Client: The target is a cupin domain from Actinomycetes, and its sequence is: MVSFLGRRSVGAVVVPPAEALDYRPAEWAGALVVVEHGTLEVECANGVGARFEAGAVLTFANVRPRRLLNPGAVPLVLSMVRPTPHRR
The starting binder is an antibody Fv, and its VH and VL sequences are: VH: EVKLLESGGGLVQPGGSQKLSCAASGFTVSDHTMSWVRQAPGKGLEWIGEITFASGTTNYTPSLKDKFIISRDNAKNTLYLQMSKVRSEDTALYYCARFSSRGFEYWGQGTTLTVSS VL: DIVMTQAAFSNPVTLGTSASISCRSSKSIEDYLGYTALYWYLQKPGQSPQLLIYQLSKLGSGVPDRFSSSGSGTDFTLRISRVEAEDVGVYYCAQGNDPPYTFGGGTKLEIK

Predicted complex (target, then binder):
């Protein structure tokens, strides 16, 4: 399946224990997100919505996150896969 | 200045209930994961549990889960430990501590719970 | 639960010499990234615990560099060079890799 999607950018984000990141649509909208390590909590405007453990795969297509939280005592590692424009 | 002050200890009968408080100043208690840690007389440190920053999810040492409830009151900037059905082995000095990626850098002075035998 | 094991006492040391305190975990506390949430705390007589070391080998704020920590997998060592009278107390290792977070039983440092 991946080979049929063309070129994609792959990034990783690390959130230290007990810390959070502000959600930025430019970085996260349209991305497939994988929880590689640790626990992700997604905080939305109406409160903390959901918790995802390592191995989870998600998108933010139908939600409006405010922050991405690491409630744990180990680093939270997220991979992002986004389509990049085809070149050549 | 970060400051944590525990209170609510004292003498309790076996089978009784007690609620300990930890008043926080110099920071907002809901912005940090907070823990309770106890130390029985002449013994080492035992992590009781935590309440996580933002969401307020609680996690406990499994053997203590049915005895203790951790909560916070954000309006009072205060952490609580509710204890039920106390036994003599719950006699200890109870600390609250603030957790970060550097571990427990801030501890209170502790409050002593004594369960009469 | 990960059990952290320490001897209850170190051998008494002469002021100005080095001391070592060992800690062993019941299973590896290194995650797949190599992150080791190993901590050392000192509890001086009559005081609350104070952080010495976090993330295996990093010094806490204000901790003198005569303290150091090393190890891997299940075996860890806190080393104190040039022991001073203020170093007297009980030293606890702790792990944060796998909940519940657990402390060692503590090792009392004694001066000859």
Where does this Fv sit on the target?

Consultant: Numbering runs sequentially along each chain. The site mixes strands and loops. One side, around target Glu41, Arg51, Leu69 and Asn70, faces the VH; another, around His37, Val74, Pro75 and Val77, faces the VL; Pro17, Ala18 and Ala73 lie among the CDR3 contacts. Both the structures and the binding effects discussed here are computed predictions, not laboratory measurements.

Client: Which binder residues make the contacts at the start?

Consultant: In CDR-H2, VH Phe53 packs against target Ala18, Glu19, Ala20, Leu69 and Asn70, and Thr52 rests on Pro71. VH Ser55 hydrogen-bonds to Glu41, and Thr57 to Arg51. In CDR-H3, Phe99 covers Ala18 and Ala73, while Ser101 meets Pro17. On the VL, Asp31 hydrogen-bonds to His37, Tyr32 packs on His37, Leu33 on Val77, Tyr35 on Pro75 and Tyr101 on Ala73. This design is the first template.

Client: Take VH Ala54→Lys. Ala54 is a small CDR-H2 residue that only grazes target Glu43, Arg67 and Leu69. What does a long, positively charged side chain do there?

Consultant: Predicted affinity decreases. The mutant's interface isn't placed with confidence, so its contacts can't explain the loss. Lysine could meet an opposite charge at Glu43 or a like charge at Arg67, and the model doesn't settle which matters. The template stays as it is.

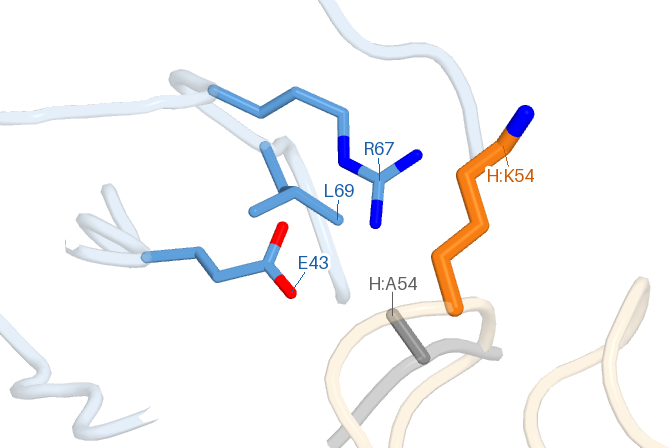
VH Ala54→Lys beside target Glu43, Arg67 and Leu69, with the old side chain in gray, the new one in orange and the target residues in blue. Dashes in these pictures mark polar contacts in a single prediction; the text goes by what most predictions agree on, which may be fewer bonds.

Client: Now VL Leu33→Ile, in CDR-L1. Leu33 packs on target Val77. Does it matter which of two similar greasy side chains sits there?

Consultant: It does: the replacement is predicted to boost binding strongly. Ile33 packs on His37 and Pro75 instead of Val77. The two side chains match in size and polarity, so the likely benefit is a better fit from the different branching rather than added greasy surface. This mutant becomes the template.

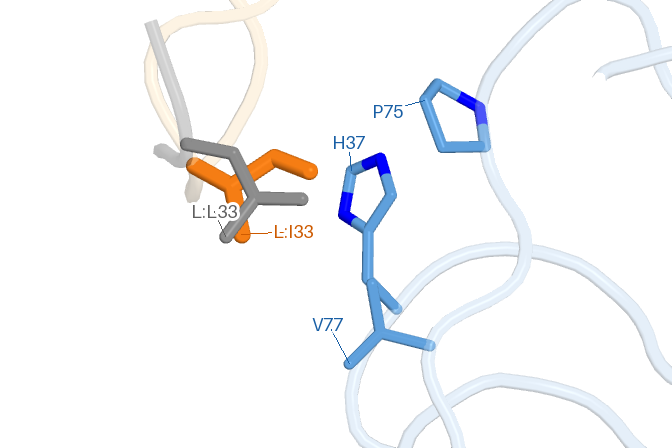
VL Leu33→Ile with target His37, Pro75 and Val77.

Client: With Ile33 in place, consider VH Thr52→Phe. Thr52 is a modest CDR-H2 side chain resting on target Pro71. Would an aromatic ring there cover more?

Consultant: It covers more, yet it is expected to reduce affinity sharply. Phe52 packs on Arg51 as well as Pro71. On the VL, Ile33 adds Val77, Asn97 packs on Val74, and the Tyr101 side chain hydrogen-bonds to the backbone of Ala73. That list looks richer, so the contacts don't explain the loss; the ring's bulk may carry a cost they don't show. The template is unchanged.

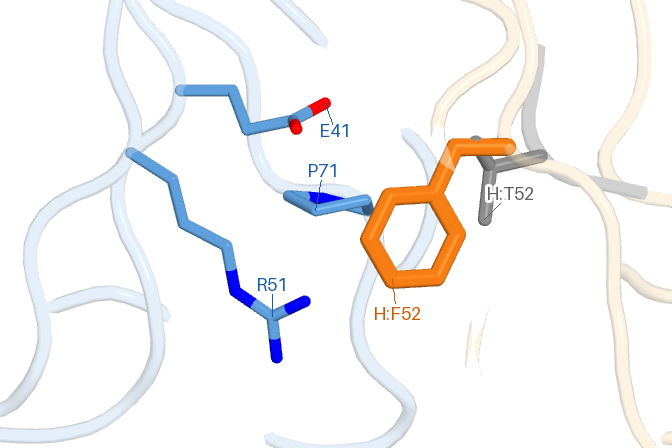
VH Thr52→Phe with target Glu41, Arg51 and Pro71.

Client: What about four VL replacements together, Tyr32→Pro/Ile33→Leu/Asn97→Leu/Tyr101→Phe? In the template, Tyr32 packs on target His37, Ile33 on His37 and Pro75, and Tyr101 on Ala73, while Asn97 lightly touches Val74.

Consultant: A large drop in predicted affinity follows, and the mutant has no reliably modelled interface. One plausible contributor is the loss of the aromatic ring at position 32, since proline can't cover His37 in the same way. Ile33→Leu also undoes the replacement just adopted. The four changes can't be separated, so none takes the blame alone, and the template stands.

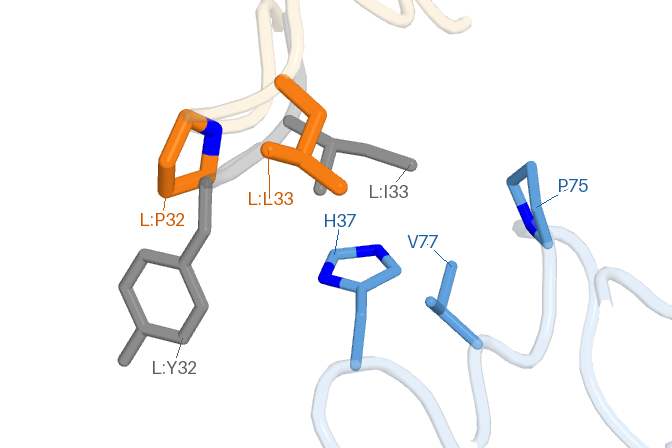
VL Ile33→Leu and Tyr32→Pro, with the mutant laid onto the earlier design's pose, near target His37, Pro75 and Val77.

Client: Next, a set across both chains: VH Thr33→Ile/Ser55→Glu with VL Tyr32→Trp/Tyr39→Gly. VH Thr33 brushes target Ala18, and VH Ser55 hydrogen-bonds to Glu41. VL Tyr32 packs on His37, and VL Tyr39 grazes Ala73.

Consultant: This mutant is predicted to diminish binding severely. Some contacts grow: VH Ile33 packs on Ala18 and Pro71, and VL Trp32 reaches Glu36 and His37. Others go. VH Glu55 has no hydrogen bond to Glu41 and only skims Gly47, VH Phe53 no longer packs on Glu19 or Asn70, and VL Gly39 makes no lasting contact. A likely factor is the acidic Glu55 facing an already acidic stretch of target, though the set doesn't isolate it. The template holds.

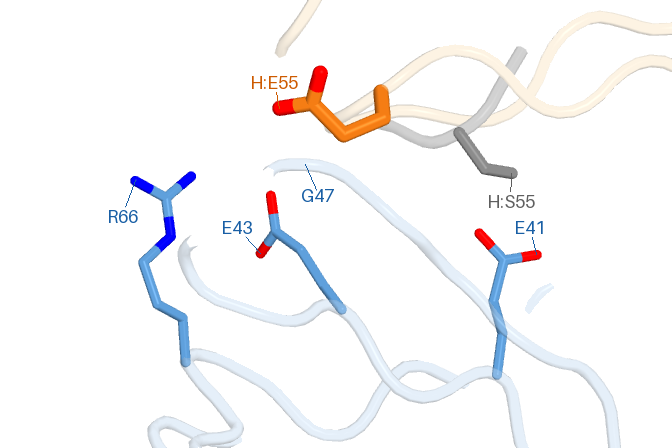
VH Ser55→Glu with target Glu41, Glu43, Gly47 and Arg66.

Client: Consider VL Tyr32→Leu/Tyr35→Glu. Both tyrosines are in CDR-L1; Tyr32 packs on target His37, and Tyr35 on Val74 and Pro75.

Consultant: Predicted affinity decreases by a wide margin, again without a dependable placement. Glutamate puts a charge where a ring had covered the nonpolar Val74 and Pro75, which is probably unfavorable. Losing the ring at 32 may add to that, but the pair can't be divided. We keep the template.

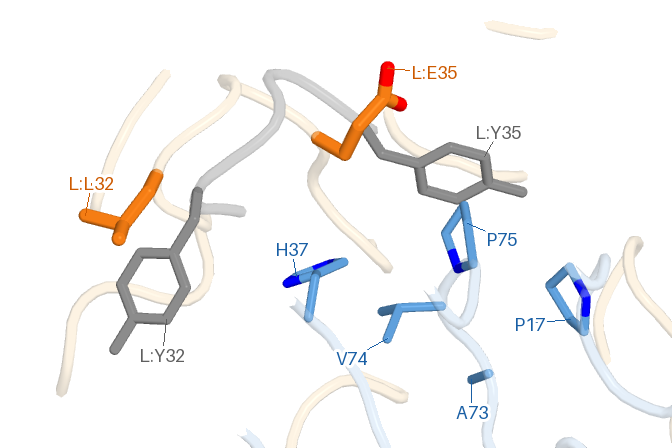
VL Tyr32→Leu and Tyr35→Glu near target Pro17, His37, Ala73, Val74 and Pro75.

Client: Back to VH position 54, this time Ala54→Ile. The alanine barely reaches target Glu43, Arg67 and Leu69. Does a larger greasy side chain help?

Consultant: Predicted affinity is essentially unchanged. Ile54 does pack on Leu69, a sensible nonpolar pairing, but the added contact brings no visible gain. The template remains.

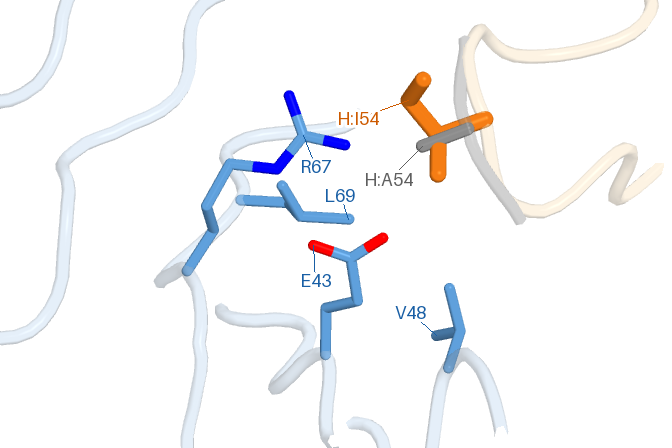
VH Ala54→Ile with target Glu43, Val48, Arg67 and Leu69.

Client: Now a CDR3 set: VH Phe99→Trp/Ser100→Trp/Ser101→Glu with VL Gly96→Glu. VH Phe99 packs on target Ala18 and Ala73, and VH Ser101 on Pro17. VH Ser100 lightly touches Pro17 and Ala18; VL Gly96 does the same with Ala73 and Val74.

Consultant: The set is expected to reduce affinity drastically, and its interface can't be modelled with confidence. Two tryptophans and two glutamates bring much more bulk and charge to a region of small, mostly nonpolar contacts, so crowding is a reasonable suspicion. Which replacement does the most harm is unknown. The template is kept.

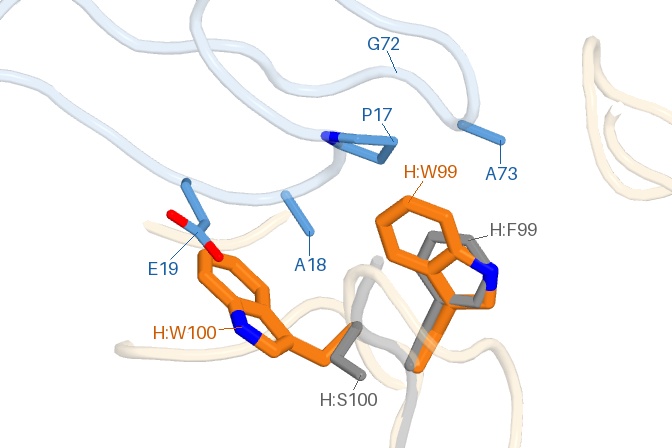
VH Phe99→Trp and Ser100→Trp, with the mutant laid onto the earlier design's pose, near target Pro17, Ala18, Glu19, Gly72 and Ala73.

Client: A single VL replacement, then: Ala37→Arg. This CDR-L1 alanine just touches target Ala73. Is there room for something long and charged?

Consultant: Apparently not, since the mutant is predicted to diminish binding heavily. No firm pose emerges, so there are no new contacts to read. Arginine is far larger than alanine and carries a charge, a likely poor match for the nonpolar surface at Ala73. The template doesn't change.

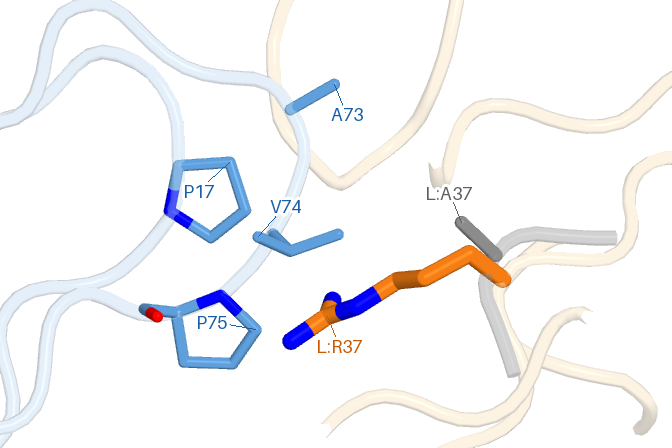
VL Ala37→Arg, with the mutant laid onto the earlier design's pose, near target Pro17, Ala73, Val74 and Pro75.

Client: How about VH Ser55→Thr with VL Tyr35→Leu? VH Ser55 hydrogen-bonds to target Glu41; VL Tyr35 packs on Val74 and Pro75.

Consultant: Here affinity is predicted to fall, and the Fv is modelled in a different pose. VH Thr55 ends up against Ser9, Val10, Met80 and Arg82, while VL Leu35 has no steady target contact. The simplest inference is that the original arrangement is no longer clearly preferred once both residues change, but the pair doesn't show which one matters. The template stays.

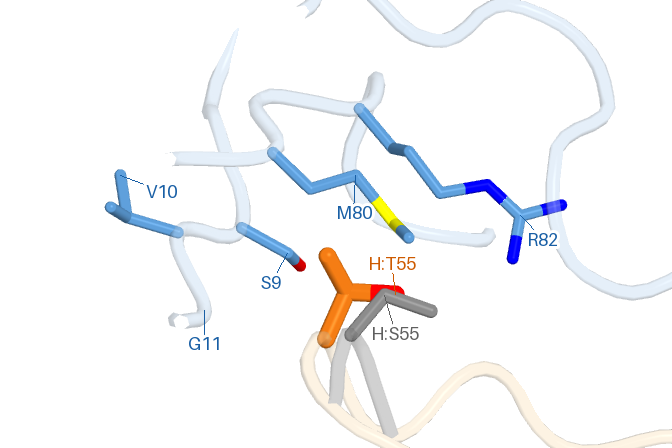
VH Ser55→Thr, with the old binder laid onto the new pose, near target Ser9, Val10, Gly11, Met80 and Arg82.

Client: Consider VH Thr33→Ile/Ala54→Lys. Thr33 only brushes target Ala18, and Ala54 has its light touch on Glu43, Arg67 and Leu69.

Consultant: Together they are predicted to enhance affinity plainly. VH Ile33 packs on Ala18 and Pro71, and VH Lys54 packs on Glu43, though with a like charge close by at Arg67. VH Thr52 gains a hydrogen bond to Arg51, and Phe53 gains Pro71 but gives up Glu19 and Ala20; Phe99 lets go of Ala18. Since Lys54 alone lowers predicted affinity in the earlier template, the gain probably depends on Ile33 or on the pairing; Ile33 is never isolated. This mutant is the new template.

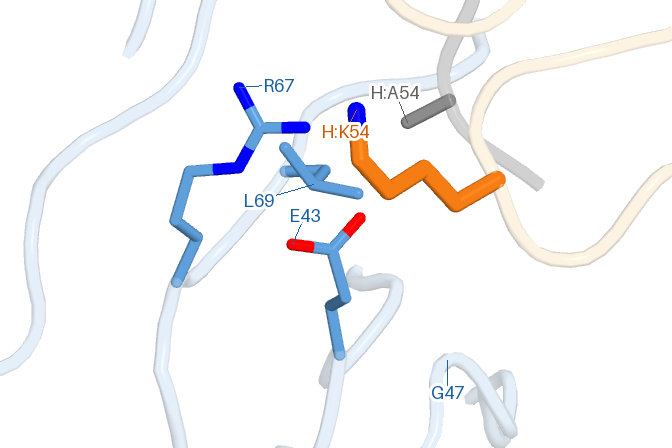
VH Ala54→Lys, from the mutant that also carries Thr33→Ile, with target Glu43, Gly47, Arg67 and Leu69.

Client: From there, take VH Phe53→Ile/Ser55→Leu with VL Ile33→Arg/Gly96→Leu. VH Phe53 now packs on target Ala18, Leu69, Asn70 and Pro71, and VH Ser55 hydrogen-bonds to Glu41. VL Ile33 packs on His37 and Pro75; VL Gly96 hardly contacts Ala73 and Val74.

Consultant: Binding is predicted to be much weaker, with no trustworthy placement. Leucine can't replace serine's side-chain hydrogen bond, and arginine puts a charge where a greasy residue packed. Either could contribute, but the four arrive together. The template is retained.

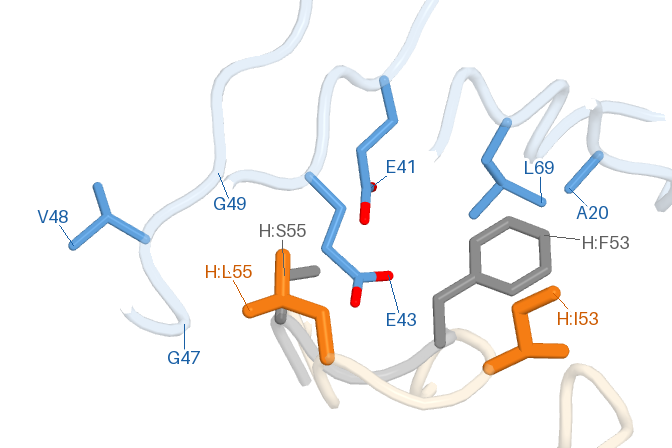
VH Phe53→Ile and Ser55→Leu near target Ala20, Glu41, Glu43, Gly47, Val48, Gly49 and Leu69.

Client: VL Tyr35→Phe removes only a hydroxyl. Tyr35 packs on target Val74 and Pro75. Does that hydroxyl count?

Consultant: Hardly: predicted affinity stays about level. Phe35 packs on the same two residues, which suggests that the ring does the work and the hydroxyl is dispensable. With no gain, the template keeps Tyr35.

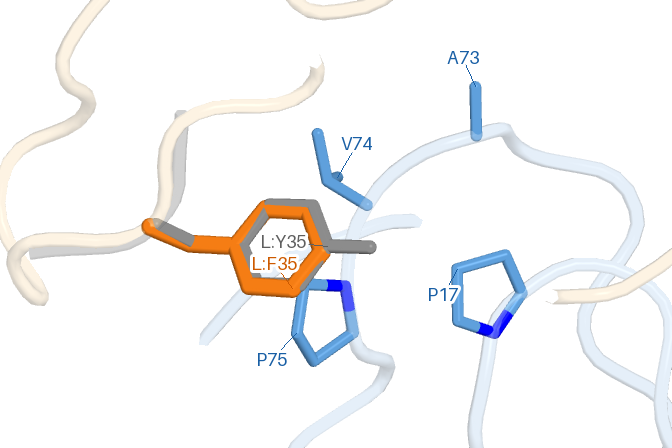
VL Tyr35→Phe with target Pro17, Ala73, Val74 and Pro75.

Client: What if that replacement joins three others, as VH Ser30→Thr/Ser100→Thr with VL Tyr35→Phe/Asn97→Arg? VH Ser30 has no steady target contact, and VH Ser100 lightly touches Pro17 and Ala18. VL Tyr35 packs on Val74 and Pro75, and VL Asn97 on Val74.

Consultant: This combination is predicted to boost binding plainly. The contacts barely move: VH Thr30 still has none, VH Thr100 repeats the serine's light touch, and VL Phe35 keeps its packing. VL Arg97 actually touches Val74 less than asparagine did. So the contacts don't explain the gain, and since Phe35 alone is neutral, it probably lies in the other three or in the combination. This mutant takes over as the template.

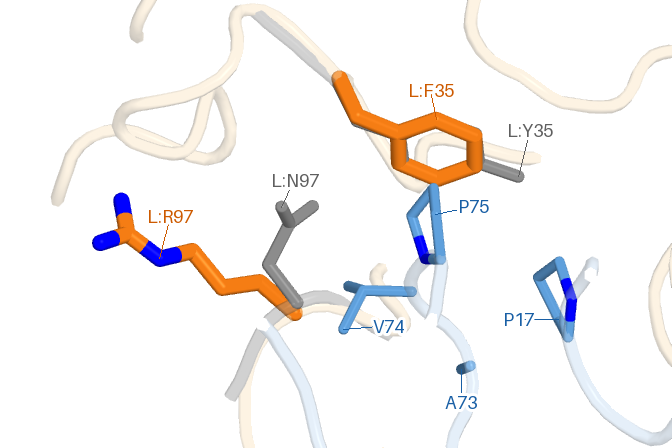
VL Tyr35→Phe and Asn97→Arg with target Pro17, Ala73, Val74 and Pro75.

Client: Now VL Gly96→Thr, in CDR-L3. The glycine has only faint contact with target Ala73 and Val74.

Consultant: No real change in affinity is predicted. The Thr96 side chain hydrogen-bonds to the backbone of Ala73 and packs on that residue, so new contacts form without a visible benefit. Perhaps they are offset by costs that the contacts don't show. The template keeps Gly96.

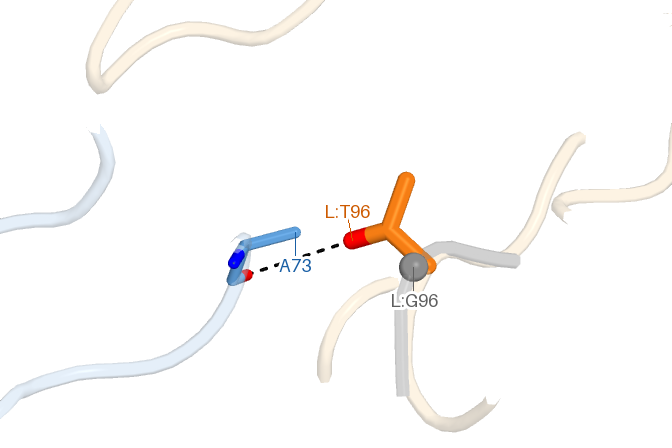
VL Gly96→Thr beside target Ala73.

Client: And VL Asp31→Arg? Asp31 hydrogen-bonds to target His37 and packs on it, so this reverses the charge.

Consultant: The replacement is expected to reduce affinity. VL Arg31 finds no steady contact. The Tyr32 side chain trades its hydrogen bond to the Glu36 backbone for one to the Gly38 backbone and packs on Val74, while Ile33 loses both His37 and Pro75. The loss of aspartate's polar contact with His37 is the likely starting point. The template stands.

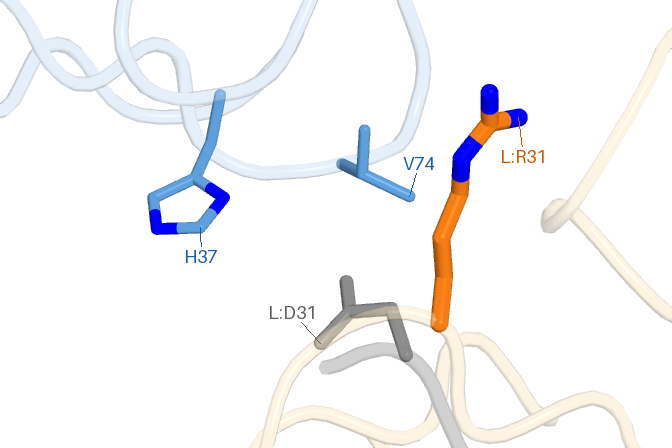
VL Asp31→Arg with target His37 and Val74.

Client: Which design is the overall best, then?

Consultant: It is the template carrying VH Ser30→Thr, Thr33→Ile, Ala54→Lys and Ser100→Thr, with VL Leu33→Ile, Tyr35→Phe and Asn97→Arg. Its predicted affinity is far above that of the starting Fv, and its interface is modelled with confidence. The VH and VL sequences are: VH: EVKLLESGGGLVQPGGSQKLSCAASGFTVTDHIMSWVRQAPGKGLEWIGEITFKSGTTNYTPSLKDKFIISRDNAKNTLYLQMSKVRSEDTALYYCARFTSRGFEYWGQGTTLTVSS VL: DIVMTQAAFSNPVTLGTSASISCRSSKSIEDYIGFTALYWYLQKPGQSPQLLIYQLSKLGSGVPDRFSSSGSGTDFTLRISRVEAEDVGVYYCAQGRDPPYTFGGGTKLEIK

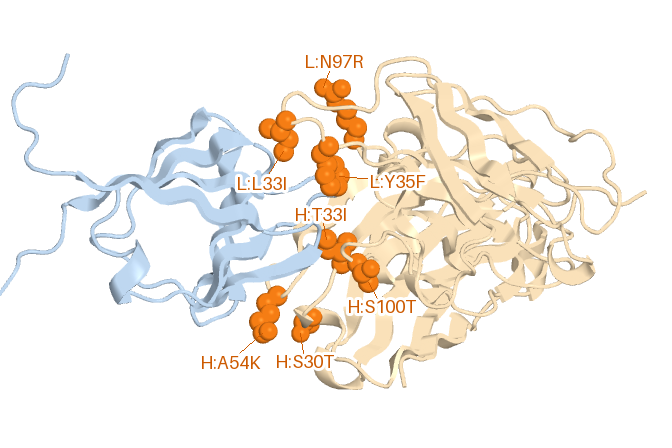
The whole final complex, with the target in pale blue, the binder in pale orange and the side chains that differ from the start as orange spheres.

Client: What does this target want from a binder?

Consultant: On the VH side, the predictions favor a greasy residue at 33 against target Ala18 and Pro71, and Phe53 over Ala18, Leu69, Asn70 and Pro71. They favor small polar residues at 52 and 55, near Arg51 and Glu41: Phe52 alone is costly, and every set that changes Ser55 does poorly, though none isolates it. Lys54 looks useful only alongside Ile33. Phe99 on Ala73 and Ser101 on Pro17 and Glu19 are best kept.

Client: And on the VL side?

Consultant: Keep Asp31 for His37, and prefer isoleucine to leucine at 33. Position 35 wants an aromatic ring against Val74 and Pro75, with or without the hydroxyl. Tyr32 on His37 and Tyr101 on Ala73 are sensible to retain, although their replacements are tested only in sets. Avoid arginine at 37 and, more tentatively, acidic residues at VH 55 or VL 35. Above all, don't count contacts alone: Phe52 and Thr96 both add some without any predicted gain.